The target is carbon monoxide dehydrogenase subunit G from Alphaproteobacteria.

Target sequence: MELKGTRVIAAPRAAVWAALNDPDVLKACIPGCESLEGSPEEGFAATVTQKVGPVKATFKGQVTLEDVVEGESYKLVGEGKGGAAGFAKGGAAVKLTDVDEGTQLDYDAEAKVGGKLAQLGSRVIGGFAKSTADKFFDRFQKVVEGVDEAGAEATLEKPPEEKKSWLKRITG

Starting minibinder sequence: GDEDYEDFDPNDPEDRKLLKDFRKQMEEELMEKAKKNGGNKEVVVEEGGFFFLVLYFIYHLANKILDSQ

Computed backbone of the complex, before any changes:
Amino acid sequence: MELKGTRVIAAPRAAVWAALNDPDVLKACIPGCESLEGSPEEGFAATVTQKVGPVKATFKGQVTLEDVVEGESYKLVGEGKGGAAGFAKGGAAVKLTDVDEGTQLDYDAEAKVGGKLAQLGSRVIGGFAKSTADKFFDRFQKVVEGVDEAGAEATLEKPPEEKKSWLKRITG
Amino acid sequence: GDEDYEDFDPNDPEDRKLLKDFRKQMEEELMEKAKKNGGNKEVVVEEGGFFFLVLYFIYHLANKILDSQ
């Protein structure tokens, strides 16, 4: 199963890249995430606690980064086996490109499932994948554009290039 | 072309049946784990964590679809 999407995020590429590698940002984008730890070098480990019927279950999962090109692209890879219940493999390639309105984020997500999950069929799995990606990137875009808005406001109040231009105007 | 249906239809009776069966199996499996954990209904699933994260997210989707009209 393969899912592709494109978004234009109103933020500089460096800010989008930093957010993609920030566990606090990623935690905010994962529904029900209780904790997320790690780094691009070590991979990310997430803990999600949810009620399944009468049981409160805590799930722990990990993804790793592959094919990292600093500031431009990487691939997140996760896999796990649930014994007789099955397996899941998933990955998402993410690519960032500078555009006039900010940063274009292209993603190419893929998943392979077996056992219990495979009984749902590729159409159901595809619908789930699309919904999950949409929710994740909706939240991600909001966080990055909010951080960039806060940063842009701080930049306008502090002298970045425009406010640094004010300082240049004063001094020379 | 346009007839390449990868589109999920939340109203398809066969898809809804698959989601119902999945939700039931998921709940039964977790209840069995709780029984093996001395009846404790707070269960930690560490082995195969990525697989179970995917199960959880699909369980959430199943609830959203099945509980809506």

All structures and outcomes here are computed predictions, not measurements, and real binding may differ.

Q: If the D12E/L30Q variant were made, would it be expected to lose grip on the target?

A: No, its predicted grip stays about the same. In the binder's first helix, Q30 lies against target V52 and V55 just as leucine does, so this hydrophobic spot seems to accept a polar side chain. In the opening loop, E12 gives up the salt bridge from D12 to target R123. The starting sequence remains the working design.

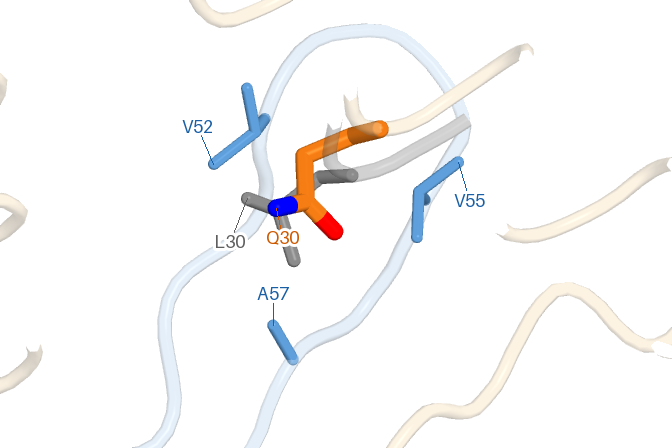
L30Q, with the old side chain in gray, the new one in orange, and target V52, V55 and A57 in blue. The close-ups each come from a single predicted structure, whose polar contacts are dashed; the text follows the consensus of the predictions, so the two can differ.

Q: Is predicted binding preserved in the L30V/I58T variant?

A: Yes, essentially preserved, and neither edit is kept. The smaller V30 still reaches target V52 and V55. In the binder's second helix, T58 trades isoleucine's contacts with target L120 and F128 for V124 and I125, perhaps an even exchange of hydrophobic neighbours.

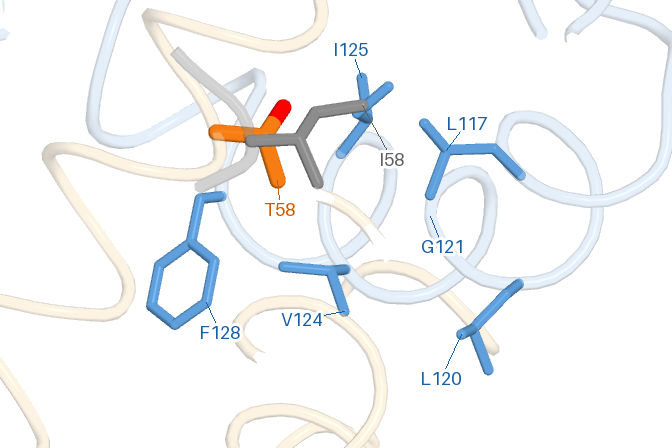
I58T among target L120, V124, I125 and F128.

Q: Does L18I/E27L/V44M give the target a stronger predicted partner than the working design?

A: No, an equivalent one, so nothing carries forward. In the first helix, binder position 18 shifts from target L120 to R123, while position 27 keeps target V52 but loses G53. On the binder's strand, the longer M44 makes fuller contact with target T58.

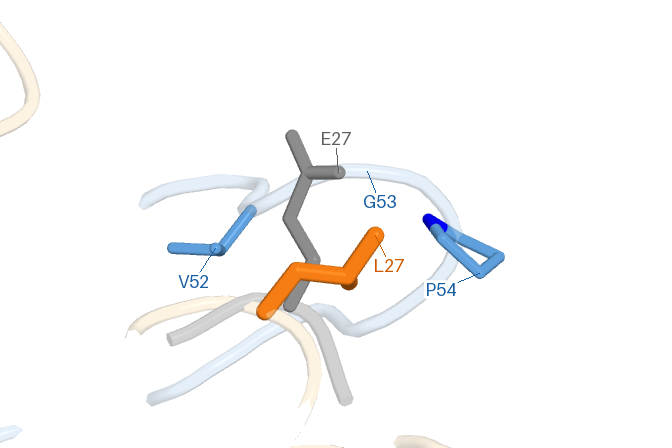
E27L beside target V52, G53 and P54.

Q: Would L30I/Y59T loosen the modelled grip?

A: No, the modelled grip is much the same, and the working design stands. Binder I30 adds target A57 to its contacts with V52 and V55. In the second helix, the short T59 meets target Q50, giving up tyrosine's contact with V52 and its hydrogen bond to the G53 backbone. That bond appears dispensable in this combination.

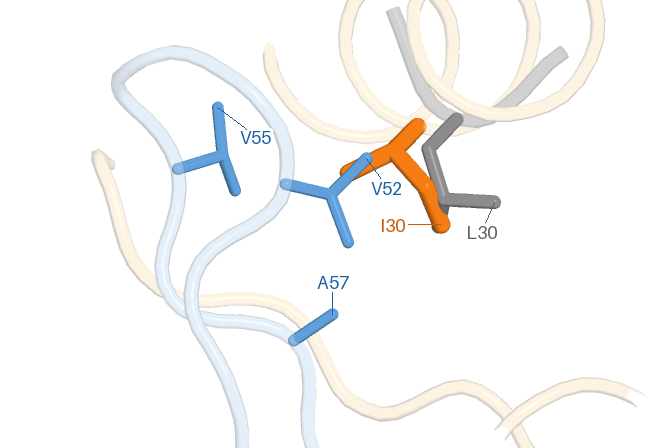
L30I beside target V52, V55 and A57.

Q: Is binding expected to be preserved in the Q25W/F50M variant?

A: Preserved and improved, by prediction, and this becomes the working design. In the first helix, Q25 only grazes target K116 and Q119, whereas the broad ring of W25 rests on A85 and K116. In the second helix, M50 keeps target V63, G78 and E79 but swaps A88 and K89 for G61 and Q62. Extra surface buried by tryptophan may help, though this step cannot separate the two edits.

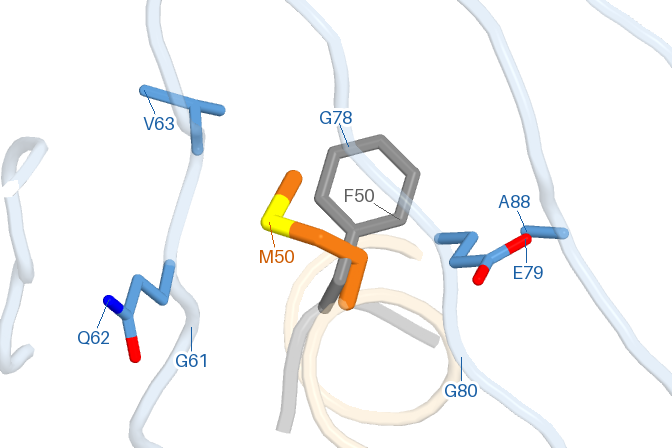
F50M among target G61, Q62, V63, G78, E79 and A88.

Q: Does K41R/M50F/L61F give the target a stronger predicted partner?

A: Yes, a stronger one in the prediction, and all three edits are kept. Just before the binder's strand, R41 retains the backbone hydrogen bond to target K56 and adds contact with P54. The restored F50 leaves target G61 and Q62 for A88, K89 and G90. Further along the second helix, F61 covers target G127 and S131 as well as leucine's partner, F128. Flat rings plausibly suit these patches, where glycines leave the backbone accessible, but no edit earns the credit alone.

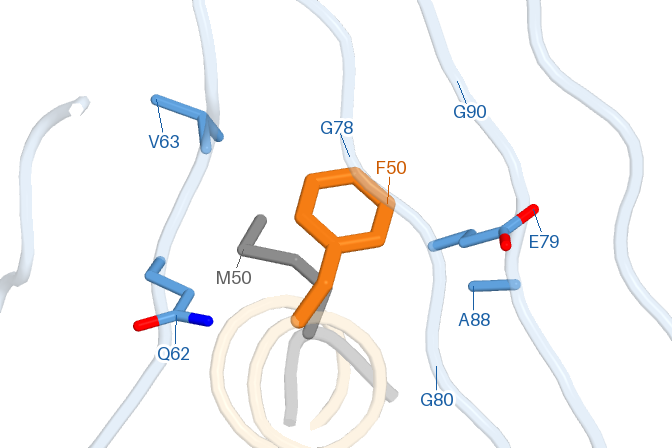
M50F among target V63, G78, E79, A88 and G90.

Q: If the G48E/F57R/K64E variant were made, would its predicted grip loosen?

A: No, it is predicted to hold about as well, and the edits are set aside. In the loop before the second helix, E48 leans on target K81. Within that helix, E64 replaces a like-charge pairing with a salt bridge to target K135, while R57 keeps target F128 but loses I30. Better charge matching may offset poorer hydrophobic contact.

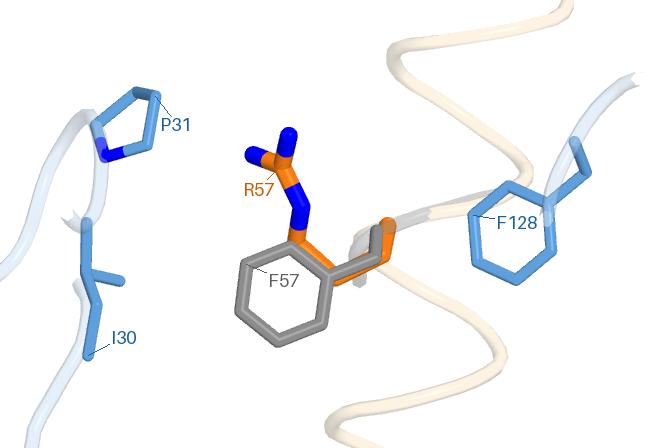
F57R beside target I30, P31 and F128.

Q: Is modelled binding preserved with F50W/F61L?

A: No, modelled binding is reduced, so the working design stays. The bulkier W50 forms a hydrogen bond to the backbone of target Q62 but leaves A88, K89 and G90. Binder L61 keeps only target F128, losing G127 and S131. Either loss of coverage could explain the decline.

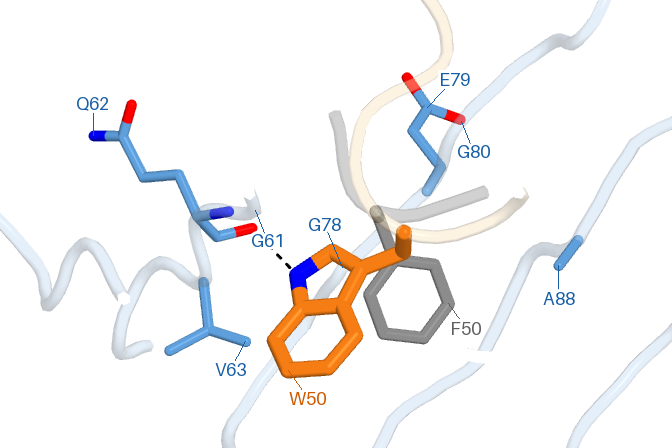
F50W among target Q62, V63, G78, E79 and A88.

Q: Is W25Y/G48A/I58R expected to give the target a stronger partner?

A: No, a far weaker one is predicted, and it is dropped. The binder cannot be placed reliably, so there are no new contacts to read. In the working design, W25 meets target A85 and K116, G48 skims E79 to K81, and I58 sits against L120 and F128. Putting a charge in that last, hydrophobic patch is a plausible cause, given that uncharged threonine is tolerated, but the other edits may contribute.

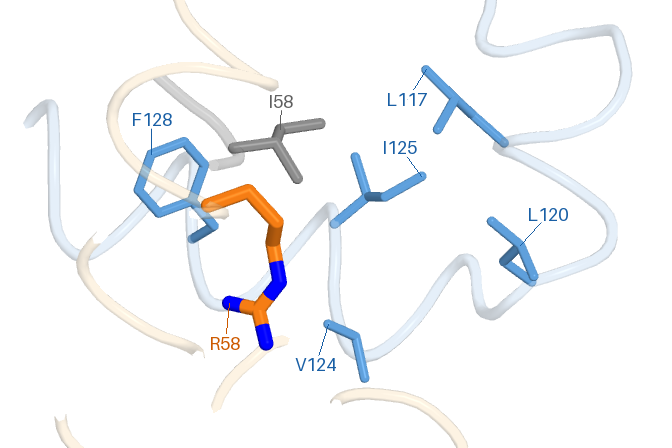
I58R with target L117, L120, V124, I125 and F128.

Q: Would the Y5F/F61L variant be expected to lose grip?

A: Yes, its predicted grip loosens, and neither edit is kept. In the binder's opening loop, Y5 touches target L3, G126 and K130, while F5, lacking the hydroxyl, merely brushes G127. Binder L61 again loses target G127 and S131. Both steps containing F61L fare worse, which suggests that the ring matters, although neither tests it alone.

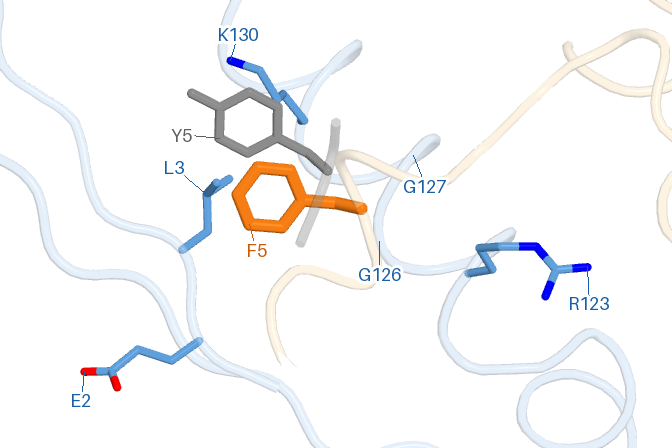
Y5F among target L3, G126, G127 and K130.

Q: Is predicted binding preserved in the E42D/E46K variant?

A: Yes, essentially preserved, and the working design is unchanged. On the binder's strand, the shorter D42 loses most of the contact with target K56. In the following loop, E46 has only a glancing contact with target K60, and K46 finds no lasting partner. These acid and lysine pairings seem to contribute little.

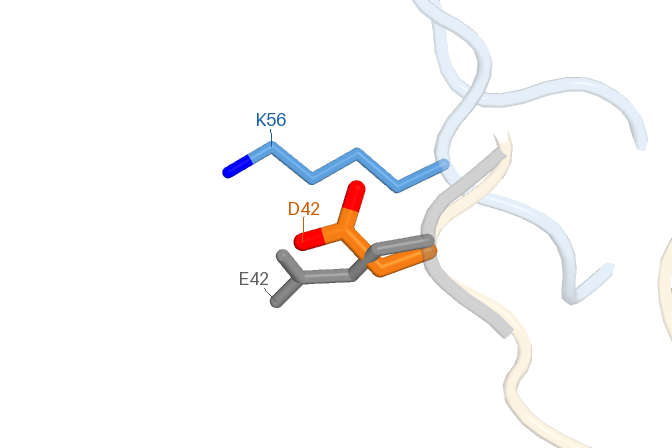
E42D beside target K56.

Q: Does D2P/L55A give the target a stronger predicted partner than the working design?

A: Yes, a far stronger one by prediction, and both edits carry forward. Binder position 2, near the chain's start, has no stable target contact before or after. In the second helix, A55 retains only a trace of leucine's contact with target L117. The contacts do not explain the gain. Alanine might relieve crowding, or proline might restrain the loop, but neither idea is tested separately.

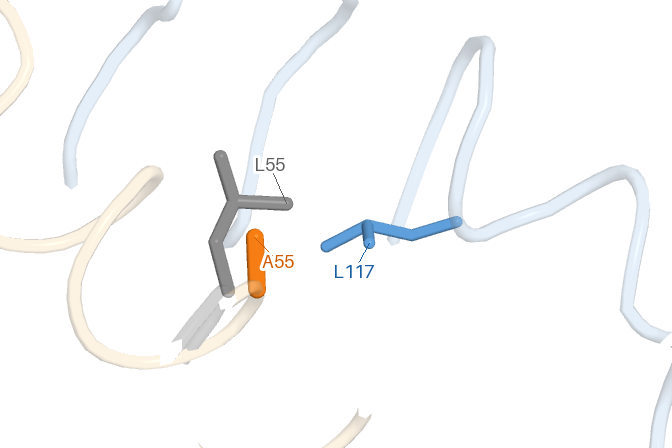
L55A beside target L117.

Q: If the V45F/F57R variant were made, would its modelled grip loosen?

A: Yes, the modelled grip loosens greatly, and the variant is discarded. On the binder's strand, F45 keeps target F59 and the backbone hydrogen bond to T58, adding another to K60. Binder R57 keeps target F128 but trades I30 for P31, whose backbone it hydrogen bonds. Elsewhere, binder E27 loses target V52 and G53. A charge among hydrophobic residues may be costly, yet F57R is tolerated in the earlier G48E/F57R/K64E step, so any penalty seems to depend on the surrounding sequence.

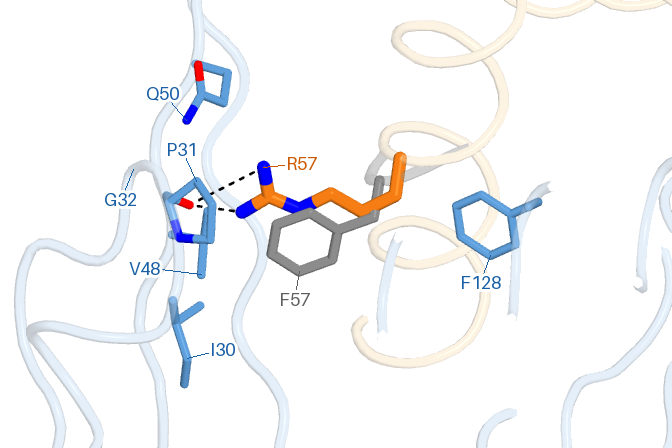
F57R among target I30, P31, V48, Q50 and F128.

Q: Is binding expected to be preserved with D12P/G48M?

A: No, predicted binding is reduced, and both loop edits are dropped. Binder P12 makes fuller contact with target R123, and M48 spreads over target K81, G82 and G83, where glycine only skims K81. However, binder F8 loses target R123 and V124, and binder F52 loses target G82. Adding a proline or removing a glycine may reshape a loop at its neighbours' expense.

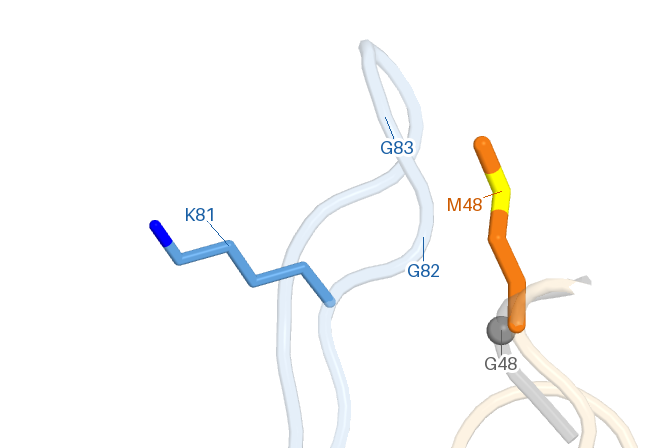
G48M beside target K81, G82 and G83.

Q: Is L18A/E42D predicted to give the target a stronger partner?

A: No, an equivalent one, so the working design stands. Binder A18 still reaches target L120, suggesting that leucine's bulk is unnecessary here. Binder D42 again draws back from target K56 without evident cost.

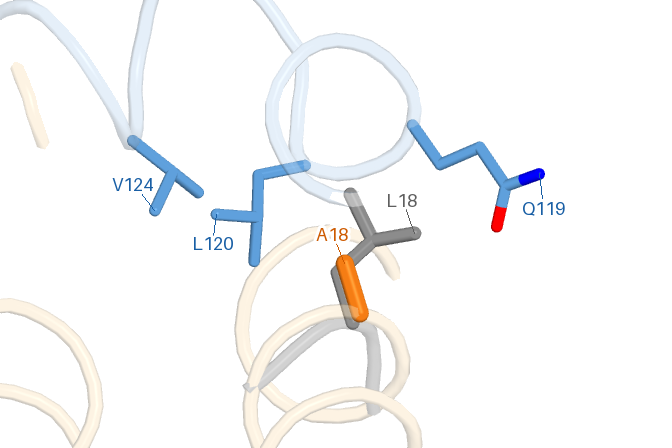
L18A beside target Q119, L120 and V124.

Q: Would the V45F/F52Y variant be expected to lose grip?

A: No, its predicted grip stays about the same, and the edits are not kept. Binder F45 retains its contacts, adding target A57 and a backbone hydrogen bond to K60. In the second helix, Y52 meets target F59 and G82 as phenylalanine does. V45F and F57R are thus each tolerated in other company, so their large joint decline cannot be pinned on either alone.

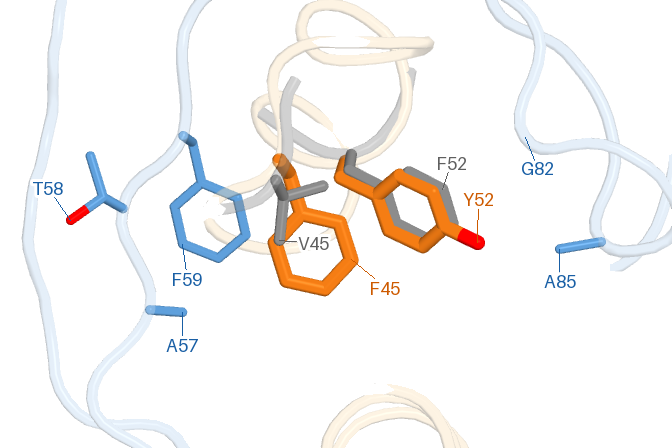
V45F/F52Y with target A57, T58, F59, G82 and A85.

The best design overall carries D2P/Q25W/K41R/L55A/L61F and is predicted to bind far better than the start, with a confidently modelled interface.

Final sequence: GPEDYEDFDPNDPEDRKLLKDFRKWMEEELMEKAKKNGGNREVVVEEGGFFFLVAYFIYHFANKILDSQ

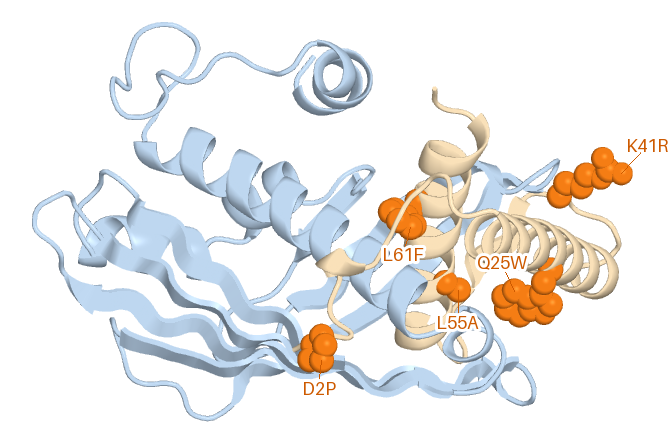
The final complex, with the target in pale blue, the binder in pale orange and side chains that differ from the start as orange spheres.

The predictions favor a binder with a largely hydrophobic, aromatic second helix. Phenylalanine appears preferred at binder position 50, against target G78 to G80 and A88, and at 61, against target G127, F128 and S131. Between them, binder F51, F52, L53 and Y56 cover the surface around target V48, F59 and G82, while binder F57 and I58 meet target F128. Binder V43 and V45 pair through their backbones with target K56 and T58, and binder Y5, F8 and D15 line the target helix from R123 to K130, with D15 supplying a salt bridge.

They also favor a large ring at binder position 25, arginine at 41, and alanine at 55 together with proline at 2, although each gain comes from combined edits. Binder positions 18, 30, 42 and 46 tolerate the substitutions tried. The predictions counsel against shrinking F61, enlarging F50, or combining P12 with M48 in the binder's loops, and suggest particular caution with arginine at binder positions 57 and 58, where the target is hydrophobic.